Target, HEPN domain-containing protein from Archaea: MDEKEQILRENFEEYFSSAEEELKKNKFNSATTLFFKAICAGIDLFLLKKEGEVPSSHTHRFRIVQDRHPELYAIIDKDFPFYQDSYTKKMDEEAAEMMREDAERIKELSEERKQGQGNI

Starting minibinder: NPVDLDAALNLVTFAQRFIDEAGNLITVFARRRDGKITVWVIARDPRGNLKSYSRRVIAADDPRARAIVAEMIRRAQ

Here is the predicted structure of the unmutated complex.
């Protein structure tokens, strides 16, 4: 019954740990790309757990979070252009670290029990 | 400065965006964690292209934090 949830959780951890290894090697483009994949898996995990659906595309994910999850939207709206840049531009350590921090925040949000934003 | 700096520095997470006089979309994102505040300021020109990006990690009790964030926002415009 929770096969999708288990897969999404395992995907998040795989992408996140792989990204951290790339970051240790100063491979910032790879780290940025892999952290973004972790972010997407974490958002999909959140949506599966809270709403029972998994987005079918990046566009579908953006639409869902824009409409209903402003804290998730703020993160992915900020991060997606850096992910796109990682294909064609040299990324720096700051960009990769931003993506790491955002992946960690997405994981935290996916594990919350509907507490208020950023409180107690 | 149209950004709520008190919220940016005190909330666990903060996001605000505005359009400046030149039509740039300025996004300010901040997160408080482990005694630090990380602040990102991103500017996109009217066509949607990245104009500038900056990131700072500031000690949560740094008395200069407000001035630092205000300068980041000013430089982005």
């Amino acid at each position: 019954m929770d096969e999708k949830e288990q897969i999404l959780r395992e995907n998040f951890e795989e992408y996140f740990s792989s990204a951290e290894e790339e970051l240790k090697k100063n491979k910032f483009n790879s780290a940025t790309t892999l952290f973004f994949k972790a972010i997407c898996a974490g958002i999909d995990l959140f949506l599966l757990k809270k709403e029972g659906e998994v987005p079918s595309s990046h566009t579908h994910r953006f639409r869902i979070v824009q409409d209903r999850h402003p804290e998730l939207y703020a993160i992915i709206d900020k991060d997606f252009p850096f992910y796109q840049d990682s294909y064609t531009k040299k990324m720096d350590e700051e960009a990769a670290e931003m993506m790491r921090e955002d992946a960690e925040r997405i994981k935290e949000l996916s594990e919350e029990r509907k507490q208020g934003q950023g409180n107690i | 400065n149209p950004v709520d700096l008190d919220a940016a520095l005190n909330l666990v997470t903060f996001a605000q965006r505005f359009i400046d006089e030149a039509g740039n979309l300025i996004t300010v994102f901040a997160r408080r964690r482990d005694g630090k505040i990380t602040v990102w300021v991103i500017a996109r020109d009217p066509r949607g292209n990245l104009k500038s990006y900056s990131r700072r990690v500031i000690a949560a009790d740094d008395p200069r934090a407000r001035a630092i964030v205000a300068e980041m926002i000013r430089r982005a415009q």

All structures and outcomes here are model-based predictions, untested by experiment.

Problem: Taking the starting design as the template, are T13K and Y53K together bad news for binding?

Solution: Yes, predicted binding suffers badly. In the template, binder Thr13 hydrogen-bonds to target Glu71, while binder Tyr53 lies against target Phe82 and Met98 and hydrogen-bonds to the Glu94 backbone. With two lysines, the candidate cannot be placed reliably, and neither change can be blamed alone.

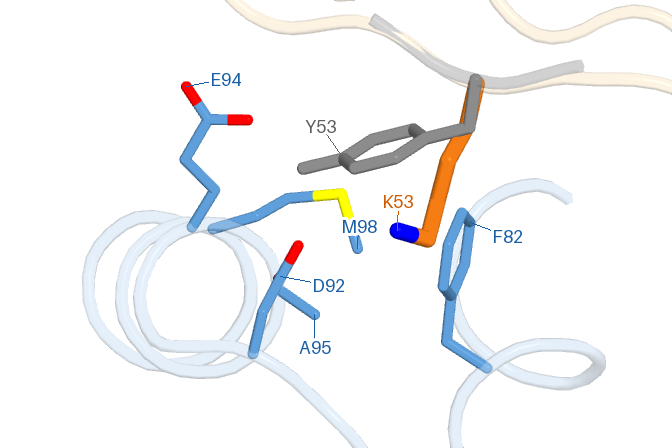
Y53K laid onto the template's pose, with the old side chain gray, the new one orange, and target residues including Phe82, Glu94 and Met98 blue. In every panel, a dashed line is a polar contact in that particular model; only those that persist from model to model count as bonds in the text.

Problem: Is binding enhanced by R33Y?

Solution: No, modelled binding is greatly diminished. Binder Arg33 forms a salt bridge with target Glu104, which neutral tyrosine cannot reproduce. Losing that attraction may explain why no convincing complex emerges.

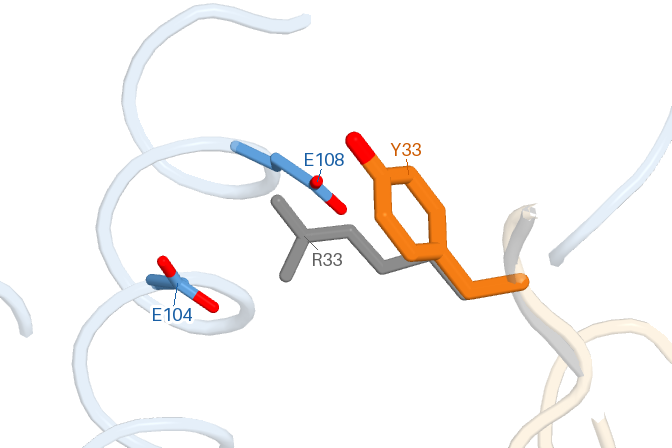
R33Y overlaid on the template's pose, near target Glu104 and Glu108.

Problem: Rank F29M against the template: which binds more strongly?

Solution: The template, by a wide predicted margin. Phe29, on the binder's second strand, rests against target Ile75 and Lys78. With methionine the binding mode becomes uncertain, suggesting that a flat, rigid ring suits this helical surface better than a flexible chain.

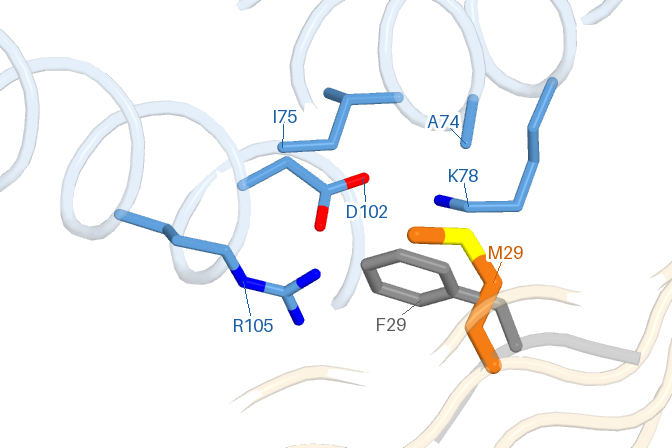
F29M near target Ala74, Ile75 and Lys78.

Problem: Does W40Y cost us anything in binding?

Solution: No, it gains predicted binding. Trp40, on the binder's third strand, sits against target Met98 and Glu101. Tyrosine keeps the Met98 contact and hydrogen-bonds to Glu101, probably a better match for neighboring nonpolar and acidic residues. This candidate becomes the template.

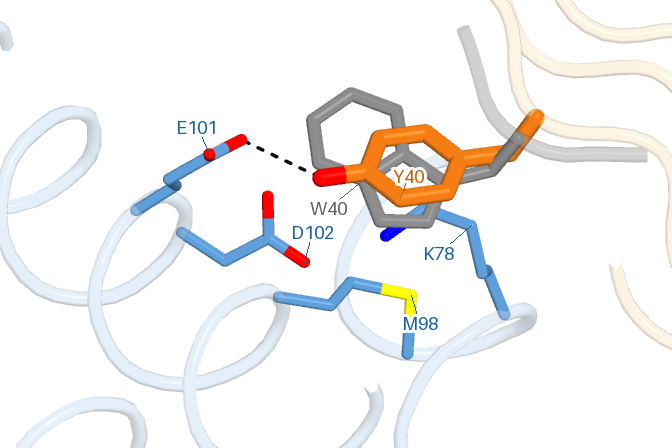
W40Y beside target Met98 and Glu101.

Problem: Should we expect Y53K alone to leave binding intact, or alter it?

Solution: Expect it to alter binding, much for the worse. Tyr53, on the binder's fourth strand, touches target Phe82 and Glu94 and hydrogen-bonds to the latter's backbone. Lysine yields no dependable pose, plausibly because its charge is poorly accommodated on this partly nonpolar patch.

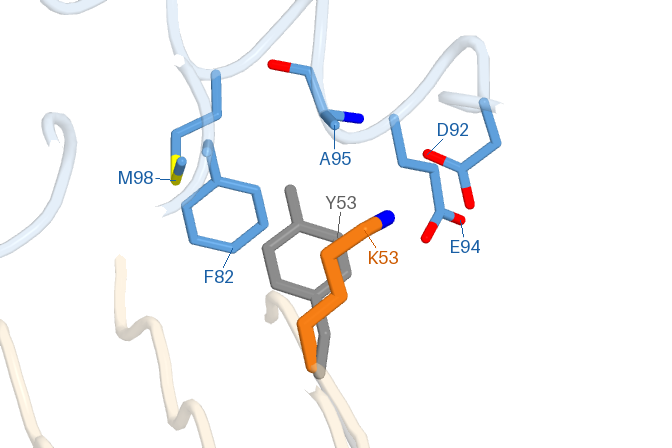
Y53K overlaid on the template's pose, near target Phe82, Glu94 and Met98.

Problem: Is F29Y with R33K bad news for binding?

Solution: Yes, computed binding suffers. Binder Tyr29 still meets target Ile75 and Lys78 but loses Ala74. Binder Arg33 pairs with target Glu108 in this template, whereas the shorter lysine only grazes it. Either loss could contribute.

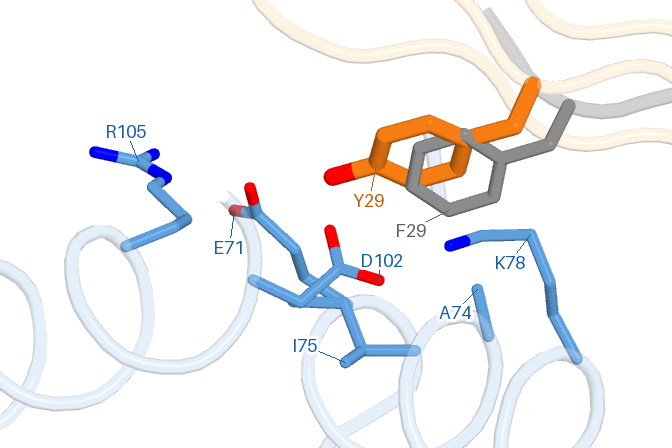
F29Y beside target Ala74, Ile75 and Lys78.

Problem: Is binding enhanced by combining F29Y with R44V?

Solution: No, it is predicted to fall sharply. Binder Arg44 lies against target Pro81 and forms a salt bridge with Asp85; short, uncharged valine makes no lasting contact. The binder also sits differently, its Tyr29 meeting target Lys78 and Met98 while losing Ala74 and Ile75. Which change causes the shift is unresolved.

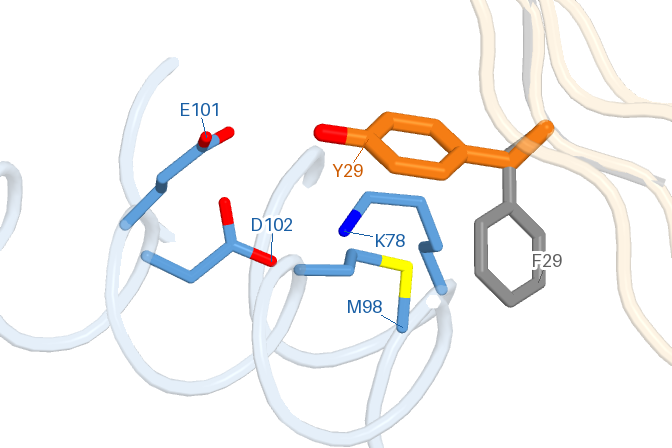
F29Y near target Lys78 and Met98, with the old binder laid onto the new pose.

Problem: Which binds more strongly, the R55Y candidate or the template?

Solution: The template is predicted to be far stronger. Arg55, on the binder's fourth strand, forms a salt bridge with target Glu101. Tyrosine removes the charge and leaves the binder's placement uncertain, so this pairing likely helps anchor it.

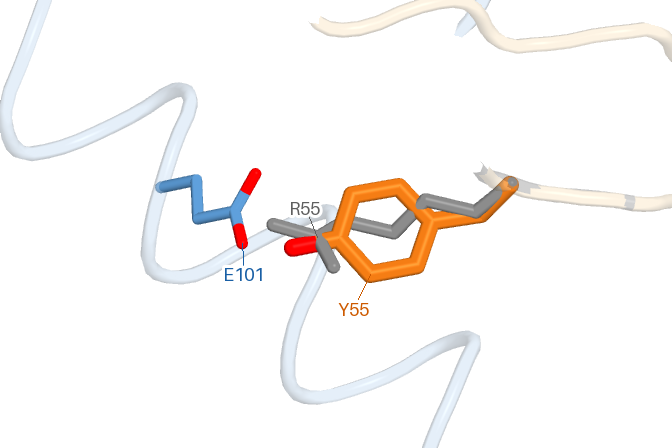
R55Y overlaid on the template's pose, beside target Glu101.

Problem: Does T13A cost us any binding?

Solution: Yes, much predicted binding is lost. Thr13, on the binder's first strand, both touches and hydrogen-bonds to target Glu71. Alanine still touches it but has no hydroxyl, which points to the hydrogen bond as the valuable part.

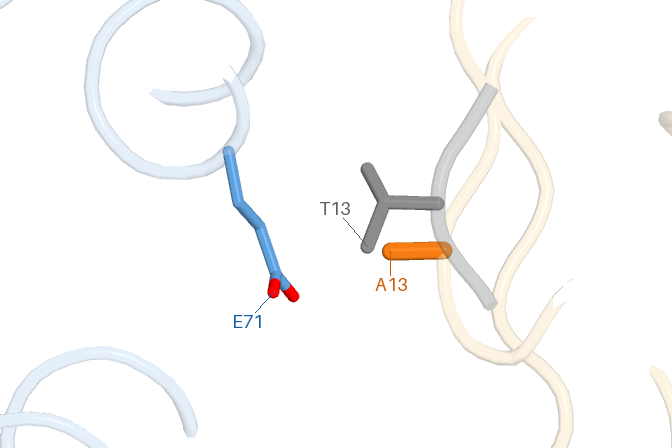
T13A beside target Glu71.

Problem: Should we expect R17H with Y53T to preserve binding, or alter it?

Solution: Expect far weaker binding. Binder Arg17 forms a salt bridge with target Asp77, while the shorter, mostly neutral histidine finds no stable partner. Binder Thr53 keeps target Phe82 but trades the Glu94 contacts for a hydrogen bond to Asp92. Elsewhere, binder Phe29 loses target Ala74, and binder Arg31 swaps its salt bridge with target Asp102 for a hydrogen bond to the Glu101 backbone. The damage cannot be assigned to one change.

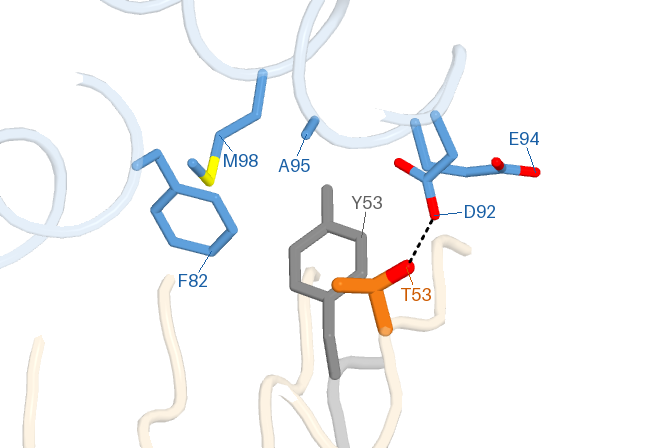
Y53T among target Phe82, Asp92 and Glu94.

Problem: Are Y40F and R55V bad news for binding?

Solution: Yes, modelled binding suffers severely. Binder Tyr40 and Arg55 both engage target Glu101, through a hydrogen bond and a salt bridge respectively. Neither replacement can supply these, which may be why no trustworthy pose appears.

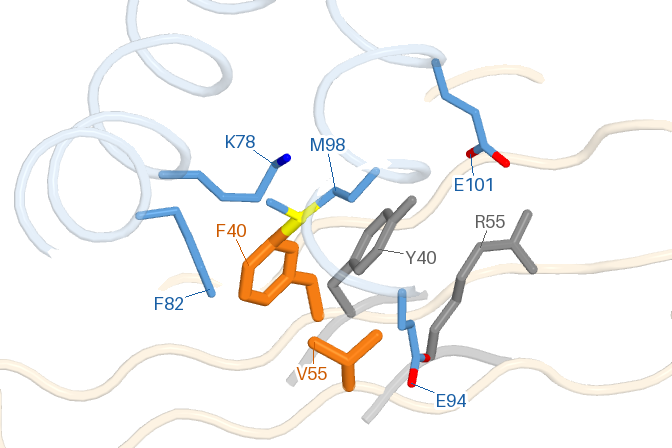
Y40F and R55V near target Met98 and Glu101.

Problem: Is binding enhanced by Y53L?

Solution: Yes, predicted binding is enhanced. Binder Leu53 gives up tyrosine's hydrogen bond to the target backbone, but keeps contact with target Phe82 and Glu94 and adds Ala95 and Met98. Broader nonpolar packing seems to outweigh the lost bond. The template now carries W40Y and Y53L.

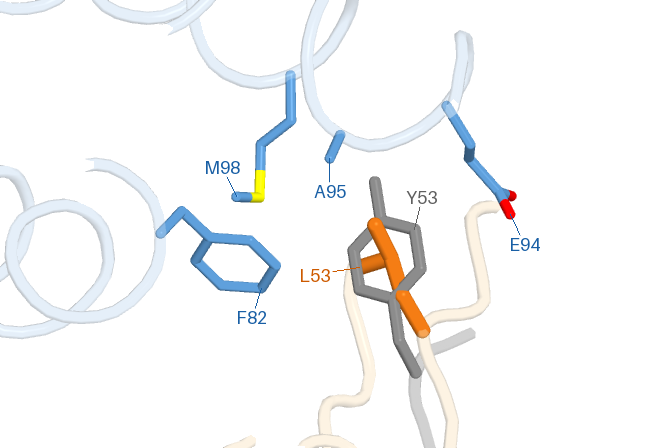
Y53L among target Phe82, Glu94, Ala95 and Met98.

Problem: Rank F29Y plus L53Y against the template: which binds more strongly?

Solution: The template, by a large computed margin. Binder Tyr53 regains its hydrogen bond to the target Glu94 backbone but loses Ala95, and binder Tyr29 again misses target Ala74. Reversing the favorable leucine change probably explains part of the drop, and the hydroxyl at position 29 may add to it.

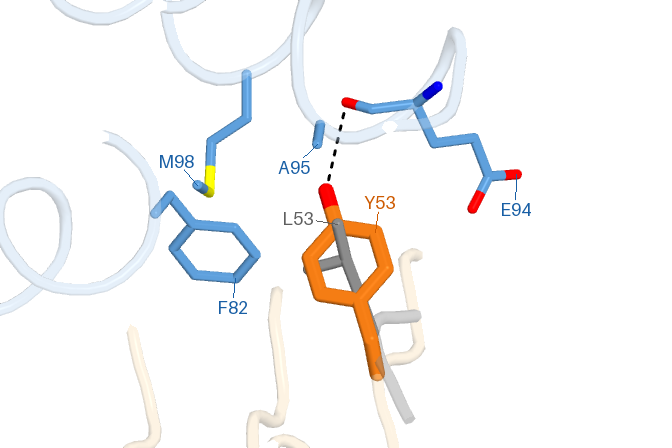
L53Y among target Phe82, Glu94, Ala95 and Met98.

Problem: Do R31N and T38K cost us anything?

Solution: No cost; predicted binding holds about level. Binder Arg31 lies against target Arg105, bringing like charges together, whereas asparagine only brushes Arg105 and Glu71. Binder Thr38 scarcely reaches target Glu101, but lysine forms a salt bridge with it. Meanwhile, binder Arg33 comes close to target Arg105, so gains and losses may cancel. Neither change is kept.

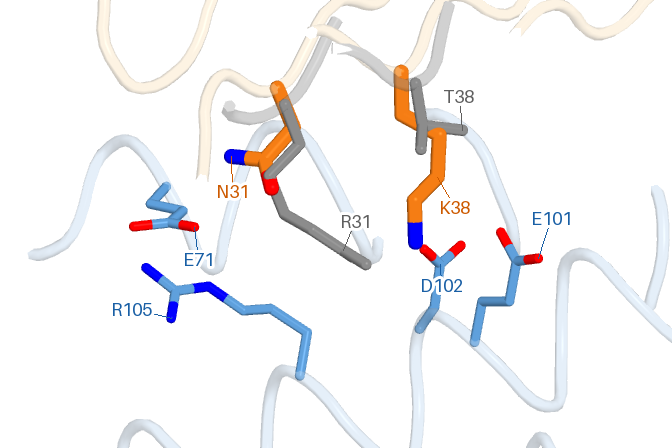
R31N and T38K near target Glu71, Glu101 and Arg105.

Problem: Should we expect L53F to leave binding intact, or alter it?

Solution: Expect it to stay essentially intact. Like leucine, binder Phe53 contacts target Phe82, Glu94, Ala95 and Met98, suggesting that this patch accepts either hydrophobic shape. The template retains leucine.

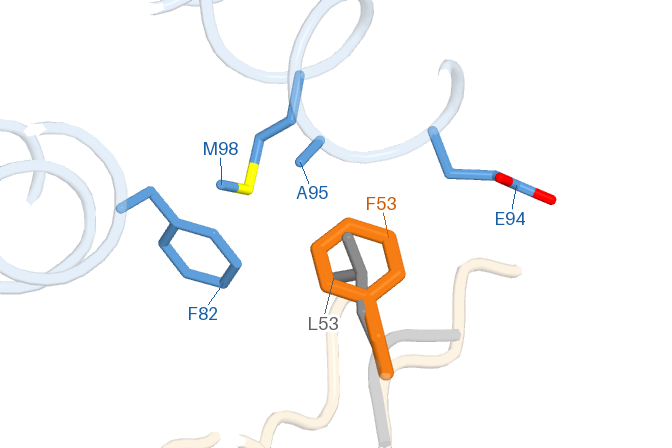
L53F among target Phe82, Glu94, Ala95 and Met98.

Problem: Is Y40I with R44M bad news for binding?

Solution: Yes, predicted binding suffers heavily. Isoleucine removes the binder ring resting on target Met98 and the hydroxyl serving Glu101, while methionine removes the charge paired with target Asp85. Both losses may matter, but the complex is too uncertain to show new contacts.

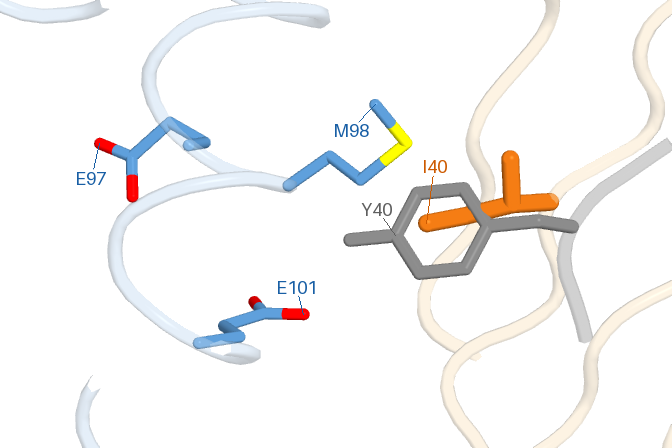
Y40I near target Glu97, Met98 and Glu101.

Problem: Is binding enhanced by R17K with I42M?

Solution: Yes, modelled binding is enhanced. Binder Lys17 preserves the salt bridge with target Asp77, and binder Met42, like isoleucine, nestles against target Lys78 and Phe82. Binder Arg44 also comes near the like-charged target Lys89. These contacts do not explain the gain, and neither change earns separate credit. Both are carried forward.

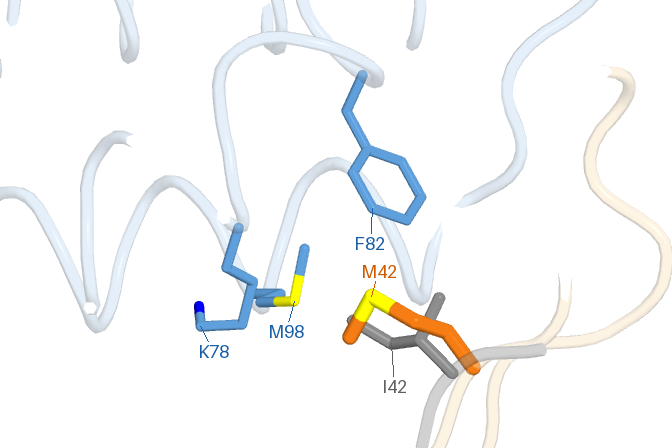
I42M near target Lys78, Phe82 and Met98.

The best design overall carries R17K, W40Y, I42M and Y53L, and is predicted to bind far better than the start: NPVDLDAALNLVTFAQKFIDEAGNLITVFARRRDGKITVYVMARDPRGNLKSLSRRVIAADDPRARAIVAEMIRRAQ

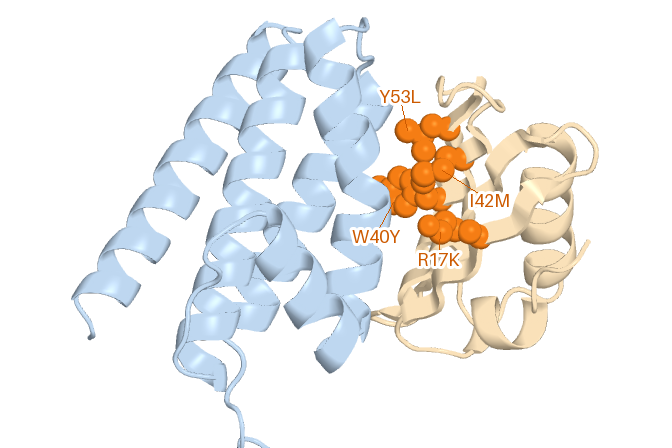
The final complex, with the target pale blue, the binder pale orange and side chains that differ from the start as orange spheres.

The predictions favor binder strands that lay nonpolar side chains against the target's helices. That means phenylalanine at binder position 29 for target Ala74, Ile75 and Lys78, and leucine or phenylalanine at 53 for the patch around target Phe82 and Ala95. Methionine at 42, tested only alongside Lys17, covers target Lys78 and Phe82.

They also favor partners for the target's acidic residues: hydroxyls on binder Thr13 and Tyr40 for target Glu71 and Glu101, and positive charges at binder positions 17, 33, 44 and 55 for target Asp77, Glu108, Asp85 and Glu101, respectively. The evidence at 17 and 44 comes only from paired changes, while 31 and 38 tolerate the one pair tried.

The predictions argue against removing the binder's hydroxyl at 13, replacing its Arg33 or Arg55 with tyrosine, and placing lysine at 53 or methionine at 29. Tyrosine at 29 is also suspect: although never the sole change, it appears only in candidates with weaker predicted binding.